The target is a DJ-1 family protein from Geovibrionaceae: MGKVIVVLADGFEEIEAVSVIDILRRADVEVCAAGVKDGNVKGAHGLIVKPDSTLEDIDEDDYDMIVLPGGAVGAENIGKSKDADDILRKFKKDDKYIAAICAAPKILADKGLLNGCMATSYPSFKDAVAKDSDYQEAIVVVDENIITSRGPATAAEFAFTLVELLVEEDTAEKLREGMLFTDDDCE

The starting design is a 67-residue minibinder: VRFYAYDDGRRPLVYAVPPDDRDDGVEYRFYQYSPGVFVEVITDPDGRRRRAYLTRDQFLRELRRLQ

In silico complex, binder last:
């Protein structure tokens, strides 16, 4: 069973962060919602969250995946964190999963972690992400241990893809069905 | 060829581009994943494998690009 760090910084996108946390926990994945700093974290749209821990206090060796939610301000604050940088470089070296959505793929691009990878992002960050990556206009992109997605509307599918990688496809399918992401209407 | 759960008969293969069909040697396989969502499985000549999950419109755009 995989263990996941979900990074929370002031300005985080609430739909993206909460969808990942909620869906992974439904799959019995252990999730640490880790703040970049001490104290409560305020989302981009005013939701205030008490993190489970901080990046400084966790032992990243115990984790298999790090997830970077979006929010333009949230992503900027993650990108400035030395603790986040240290974990990202260690996970890259150790071939552990790195997942980023919306504005957050720009963090990976800026740090040279997307070189030669297929990736996506929120559309307005395309130029920054595509500079060194093979940019895809897709809901979710998986290239080895790098997973990227586009924004709030793709957050659920992003999270279900993480379940597939950490647990298995059948678990993700059962969760989709149970959460009413079904094929019984005309969408 | 390593095809994942997508080739186990649960998801229909909708379209495929064999590795010898294009100059790049890349194989593309497209499956209907769920209503309105398609998955593209991309296999490079060295065996590296990537996936992209697509809306119907993104899927159709990708098909036109590959032809």
């Amino acid at each position: 069973m995989g263990k996941v760090i979900v990074v929370l910084a002031d300005g985080f996108e609430e739909i993206e962060a909460v969808s990942v946390i909620d869906i992974l926990r439904r799959a019995d994945v252990e999730v640490c919602a880790a703040g970049v700093k001490d104290g409560n974290v305020k989302g981009a749209h005013g939701l205030i969250v008490k993190p489970d821990s901080t990046l400084e206090d966790i032992d990243e060796d115990d984790y298999d995946m790090i997830v970077l939610p979006g929010g333009a301000v949230g992503a900027e604050n993650i990108g400035k964190s030395k603790d986040a940088d240290d974990i990202l470089r260690k996970f890259k070296k150790d071939d552990k999963y790195i997942a980023a959505i919306c504005a957050a793929p720009k963090i990976l691009a800026d740090k040279g972690l997307l070189n030669g990878c297929m990736a996506t992002s929120y559309p307005s960050f395309k130029d920054a992400v595509a500079k060194d990556s093979d940019y895809q206009e897709a809901i979710v992109v998986v290239d080895e241990n790098i997973i990227t997605s586009r924004g709030p509307a793709t957050a659920a599918e992003f999270a279900f893809t993480l379940v597939e990688l950490l647990v298995e496809e059948d678990t993700a399918e059962k969760l989709r069905e149970g959460m009413l992401f079904t094929d019984d209407d005309c969408e | 060829v390593r095809f994942y759960a997508y080739d186990d008969g649960r998801r229909p293969l909708v379209y495929a581009v064999p590795p010898d069909d294009r100059d790049d040697g890349v194989e593309y396989r497209f499956y209907q994943y769920s209503p309105g969502v398609f998955v593209e499985v991309i296999t490079d000549p060295d065996g590296r494998r990537r996936r992209a999950y697509l809306t119907r419109d993104q899927f159709l755009r990708e098909l036109r690009r590959l032809q």

The site centers on a target strand running from Ile139 to Asp143, which pairs with the binder's fourth strand through backbone hydrogen bonds. Around it the target offers nonpolar spots such as Met118 and Ala138, along with many acids, including Glu137, Glu144, Glu164 and Glu169. All structures and binding effects here are computed, and none has been tested experimentally. Each design is made from the best one so far, called the reference, and only improvements are carried forward.

True or false: R50F changes predicted binding very little? The binder's Arg50, in the fourth strand, lies against target Met118 and forms a salt bridge with Asp143. False; modeled binding deteriorates. No reliable bound structure emerges, but a plausible reason is that phenylalanine offers nothing polar to the aspartate.

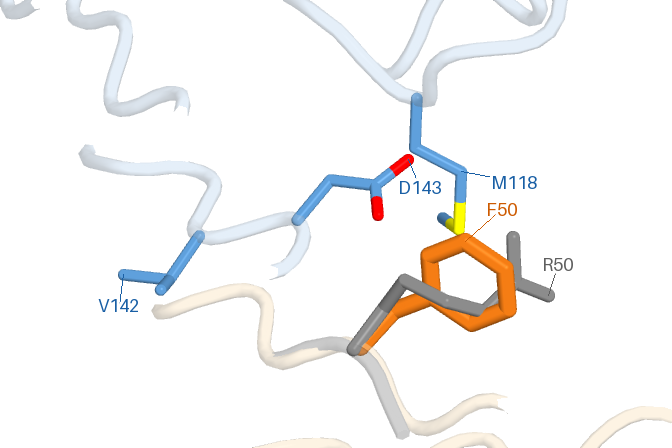
R50F beside target Met118, Val142 and Asp143, with the old side chain in gray, the new one in orange and target residues in blue. Dashes in these pictures mark polar contacts in a single prediction; the description keeps to bonds found in a majority of the models.

Does R50D, which puts an acid in place of that same partner of target Met118 and Asp143, impair binding? Yes, predicted binding is severely impaired. The binder's placement is again uncertain, though a negative charge facing Asp143 would be expected to turn attraction into repulsion.

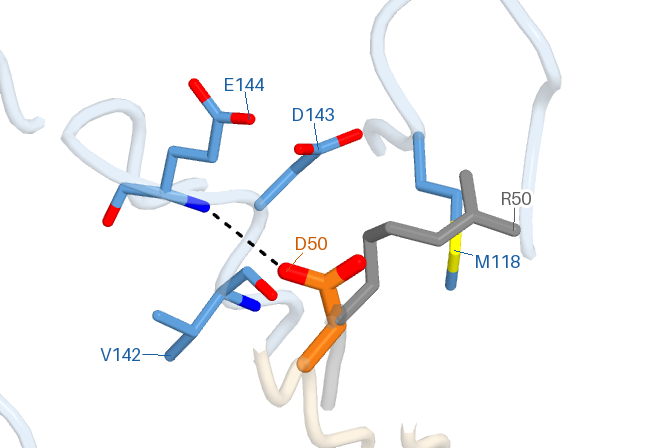
R50D near target Met118, Val142, Asp143 and Glu144.

Would F3R+R51Y be a step backward? Binder Phe3, in the N-terminal loop, has no lasting target contact, while Arg51 pairs its backbone with target Val142 and forms a salt bridge with Glu164. No, it is a predicted step forward, and this design becomes the reference. Tyr51 keeps the backbone bond and rests its side chain on Val142, while Arg3 just grazes target Glu144. Covering the valine may be worth more than the lost salt bridge, although neither replacement can be credited alone.

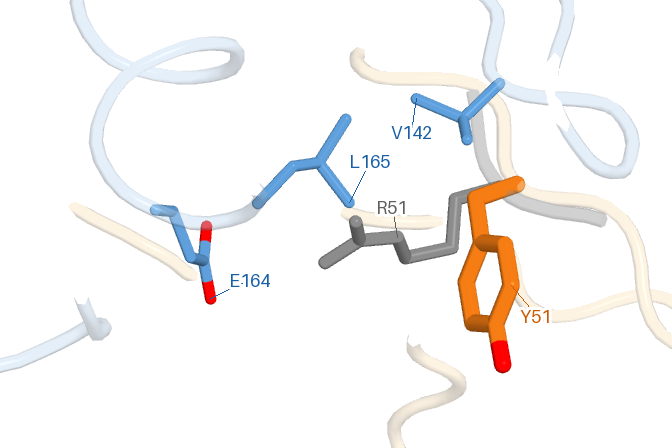
R51Y with target Val142, Glu164 and Leu165.

True or false: R48S makes little difference to binding? The binder's Arg48, also in the fourth strand, forms salt bridges with target Asp143 and Glu144. False; predicted binding falls sharply. There is no dependable structure to inspect, but serine is short and uncharged, so it probably cannot hold this pair of acids.

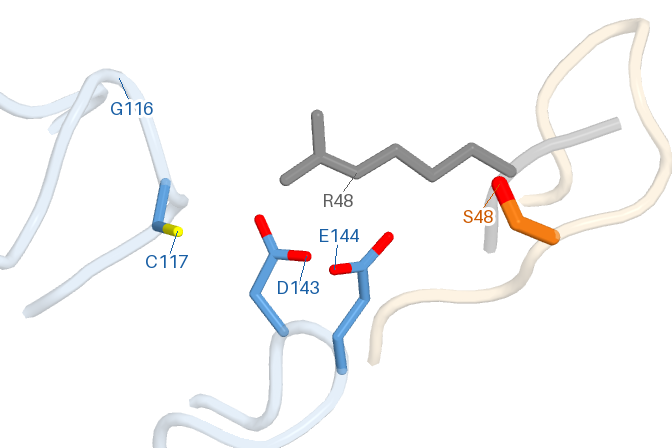
R48S near target Gly116, Cys117, Asp143 and Glu144.

Does S34D+G36R impair binding? Binder Ser34, in the second strand, only brushes target Glu157 and Arg176, and Gly36 in the following loop has no regular partner. No; predicted binding is left intact, and the reference stays. Asp34 sits near the like-charged target Asp183, while Arg36 lightly touches Asp183 and Cys186. The effects of the two new charges may cancel.

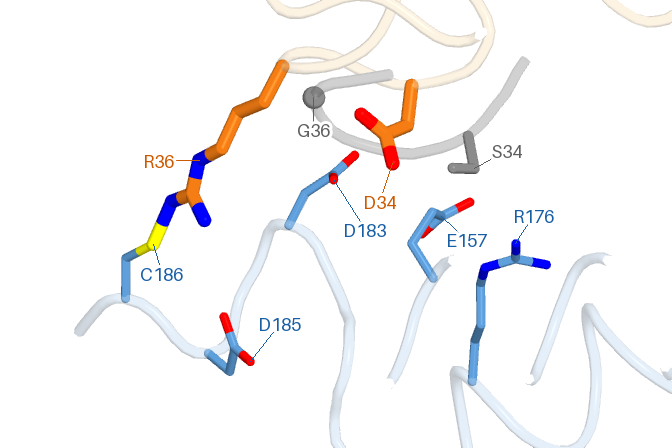
S34D+G36R amid target Glu157, Arg176, Asp183 and Cys186.

Would A5P, at an N-terminal loop alanine with no steady hold on the target, set the binder back? No, the prediction is more like standing still. Pro5 skims target Glu169, and binder Tyr53 regains a hydrogen bond to Glu164 that the starting design has. The loop seems to tolerate a stiffer residue here without profiting from it.

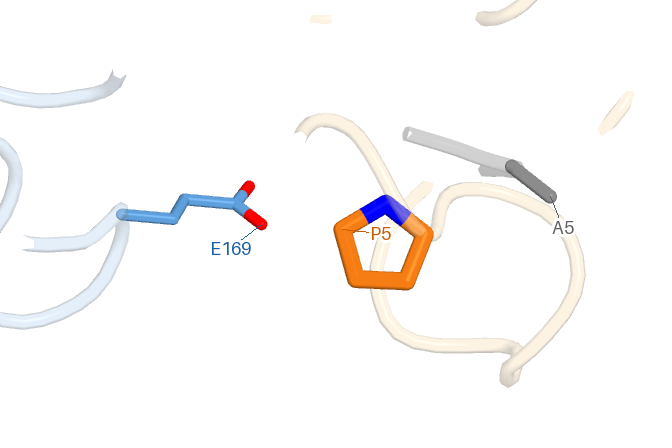
A5P next to target Glu169.

True or false: R3V+Y33P leaves binding about where it is? Binder Arg3 barely reaches target Glu144, whereas Tyr33, in the second strand, leans on target Glu164 and Arg176 and hydrogen-bonds to both. False; computed binding is far worse, with no trustworthy bound arrangement. Proline lacks a backbone NH and could disrupt the strand, though removing Arg3's charge may also contribute.

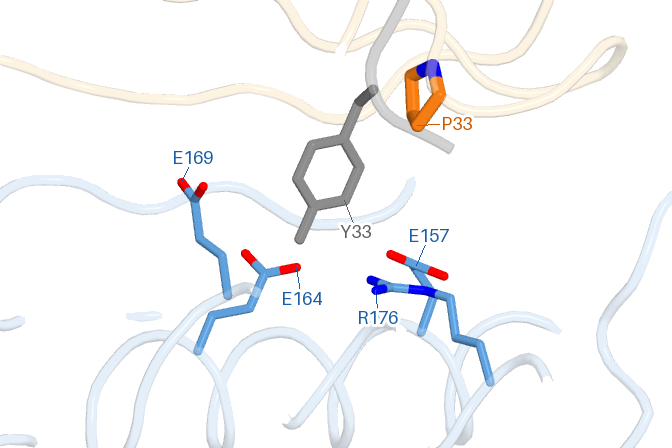
Y33P with target Glu157, Glu164, Glu169 and Arg176.

Does Q32V weaken binding? The binder's Gln32 is in the second strand and makes no consistent contact with the target. No; modeled binding is about the same. Valine stays out of contact too, which likely explains the indifference, even though binder Arg11 recovers a salt bridge to target Glu173.

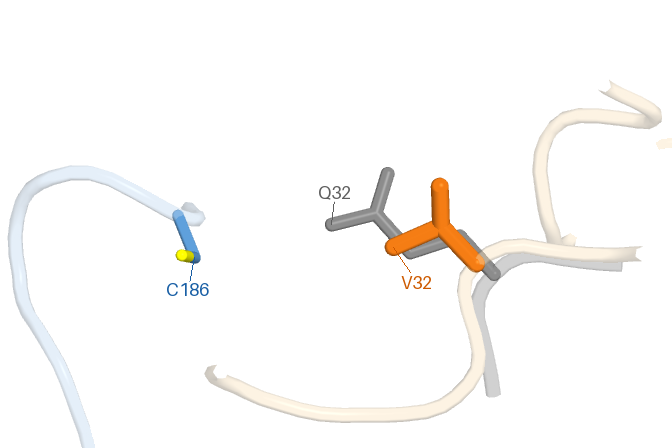
Q32V with target Cys186.

Would G36L+L54F be a step backward? Binder Gly36 has no stable contact, and Leu54, in the fourth strand, sits against target Ala138. Yes, predicted binding worsens. Leu36 finds no partner and Phe54 still meets Ala138, but binder Gln58 loses its own contact with that alanine, and Arg10 loses a salt bridge to target Glu173. The larger ring may crowd its neighbors, or the loop may need glycine's flexibility.

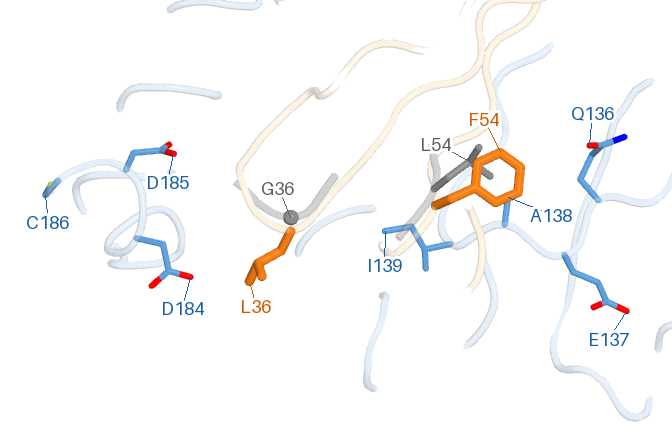
G36L+L54F with target residues including Glu137, Ala138, Ile139 and Asp184.

True or false: compared with the reference, A52L+E62Q hardly changes binding? Binder Ala52, in the fourth strand, only grazes target Met118, Ala138, Val140 and Val141, and Glu62 in the helix has no persistent contact. False; predicted binding improves, making this the new reference. Leu52 settles against target Gln136 and Val141, Gln62 brushes Gln136, and binder Arg48 gains a hydrogen bond to the backbone of target Gly116. Leucine plausibly fills space that alanine leaves open, though shedding a negative charge near an acidic target may help too.

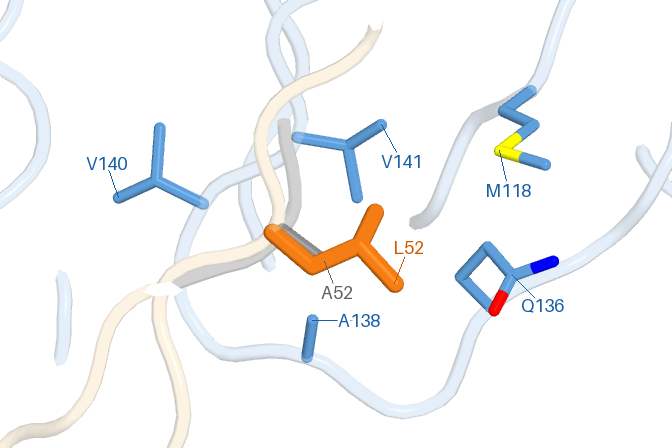
A52L among target Met118, Gln136, Ala138, Val140 and Val141.

Does Y33E+L52F impair binding? Binder Tyr33 hydrogen-bonds to target Glu164 and Arg176, and Leu52 nestles against Gln136 and Val141. Yes, the predicted loss is large, and the binder cannot be placed with confidence. Glutamate could be repelled by Glu164, and phenylalanine could be too bulky for leucine's spot, but this design cannot separate the two.

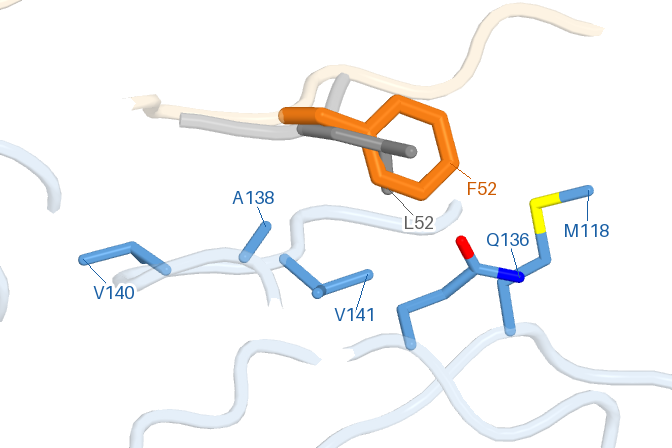
L52F among target Met118, Gln136, Ala138, Val140 and Val141.

Would R50H be a setback, given that binder Arg50 still touches target Met118 and pairs its charge with Asp143? Yes, modeled binding worsens. His50 keeps contact with both residues, but offers Asp143 a hydrogen bond in place of the salt bridge. Together with phenylalanine and aspartate, the mostly neutral histidine suggests that this position prefers a long, positive side chain.

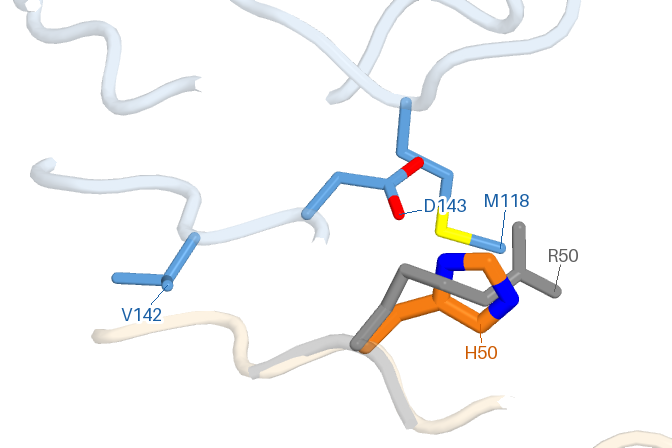
R50H beside target Met118, Val142 and Asp143.

True or false: Y6H+Y33N changes binding very little? Binder Tyr6 makes glancing contact with target Glu169, and Tyr33 has its hydrogen bonds to Glu164 and Arg176. True, as predicted binding holds level, and the reference is unchanged. His6 still skims Glu169, and Asn33 touches its target neighbors only lightly. Meanwhile binder Ser34 comes to rest on target Arg176, and Val37 on Glu157, which may make up for the missing ring.

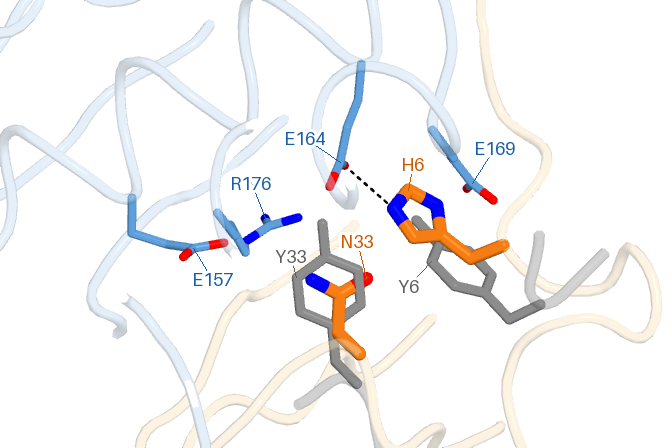
Y6H+Y33N with target Glu157, Glu164, Glu169 and Arg176.

Does Y4P, which replaces an N-terminal loop tyrosine lying against target Leu165, impair binding? No, it improves predicted binding, and the design becomes the reference. Pro4 fits against target Glu164, Leu165 and Glu169. Nearby, binder Arg2 gains hydrogen bonds to target Tyr97 and the Glu164 backbone, plus a salt bridge to Glu169. Proline may set the loop in a shape that suits this surface, apparently outweighing salt bridges lost by binder Arg11 and Arg48.

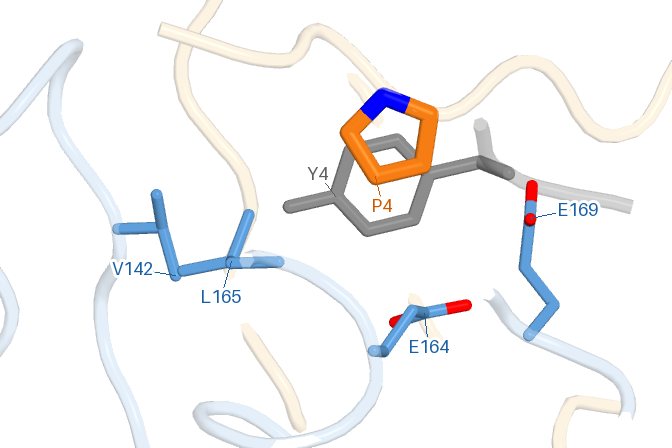
Y4P with target Val142, Glu164, Leu165 and Glu169.

Would G9A, at a binder loop glycine with no sustained target contact, be a step backward? Yes, computed binding declines. Ala9 makes no steady contact either, yet binder Val1 loses touch with target Glu144, and Arg2 and Pro4 both let go of Glu169, while salt bridges return elsewhere. Glycine may permit a backbone turn that keeps the N-terminus seated.

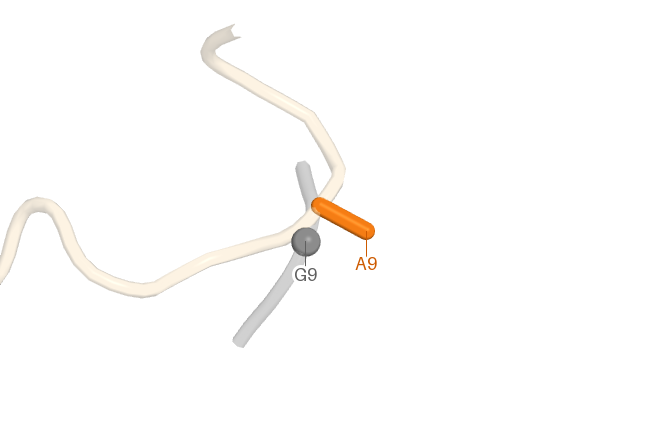
G9A, with no target residue close enough to be drawn.

True or false: R10H+Q58K has little effect on binding? The binder's loop residue Arg10 forms salt bridges with target Asp170 and Glu173, and Gln58 in the helix rests on Ala138. True; the prediction is about even, so the reference stands. His10 only brushes Glu173, while Lys58 forms a salt bridge with target Glu137. The gain in one place may offset the loss in the other.

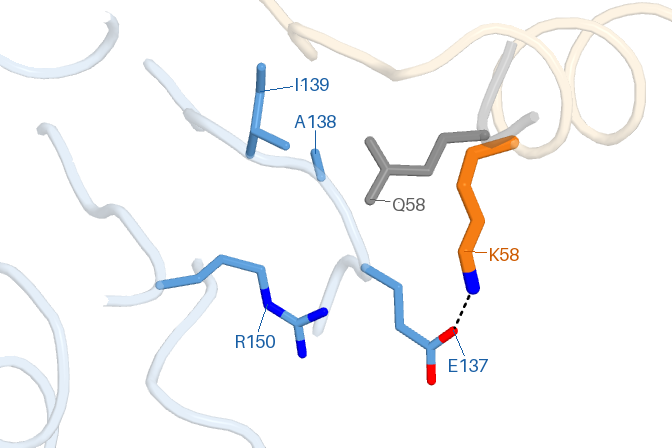
Q58K near target Glu137, Ala138, Ile139 and Arg150.

Does A5P+Y33K impair binding? Binder Ala5 now grazes target Glu169, and Tyr33 lies against Glu164 and hydrogen-bonds to it. Yes, predicted binding is impaired. Pro5 presses on Glu169, and Lys33 forms salt bridges with target Glu157 and Glu164 but sits close to the positive Arg176. Binder Arg2 and Arg3 also lose their salt bridges. A5P alone is neutral on an earlier reference, which casts suspicion on the lysine, but a second proline right after Pro4 could also unsettle the loop.

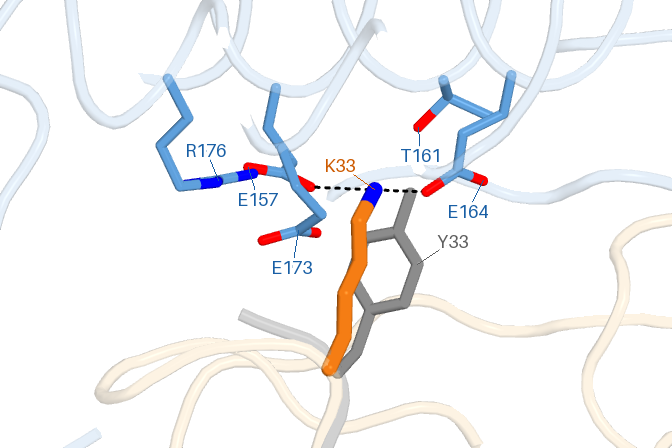
Y33K among target Glu157, Thr161, Glu164, Glu173 and Arg176.

The best design overall carries F3R+Y4P+R51Y+A52L+E62Q, has a confidently modeled interface and is predicted to bind far better than the start: VRRPAYDDGRRPLVYAVPPDDRDDGVEYRFYQYSPGVFVEVITDPDGRRRYLYLTRDQFLRQLRRLQ

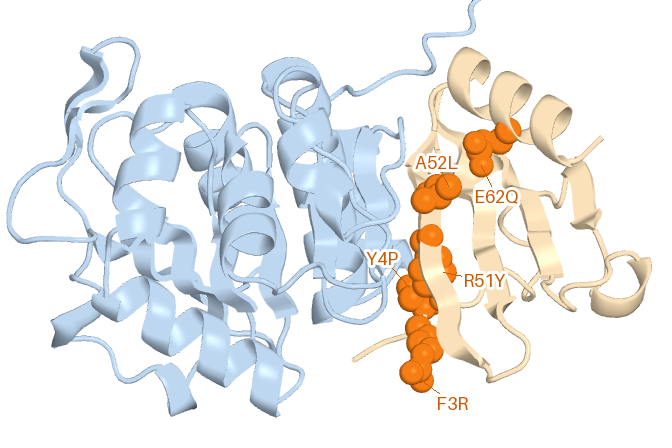
The whole final complex, with the target in pale blue, the binder in pale orange and the side chains that differ from the start as orange spheres.

Against this target, the predictions favor a paired strand with well-fitted side chains. Binder Tyr51 and Tyr53 make the backbone bonds to target Val142, Val140 and Ile139, and also cover the two valines. Between them, a medium-sized nonpolar residue, Leu52, reaches target Gln136 and Val141, while Leu54 covers Ala138. Arginine is favored at binder positions 48 and 50, facing target Asp143, although only Arg48 keeps that salt bridge in the final model.

The predictions also favor an N-terminal loop that lies along the target, with Pro4 on target Leu165, Arg2 and Arg3 reaching Glu169 and Glu144, and glycine retained at position 9. At binder position 33, between target acids and Arg176, an uncharged hydrogen-bonding residue such as tyrosine or asparagine looks safest.

The clearest things to avoid are an acid at binder position 50 and a small neutral residue at 48. Proline or a charge at 33 and phenylalanine at 52 or 54 are also suspect, though each appears only alongside another replacement. Despite the acidic surface, extra salt bridges do not reliably improve predicted binding, and what the improved designs share is new close packing against the target.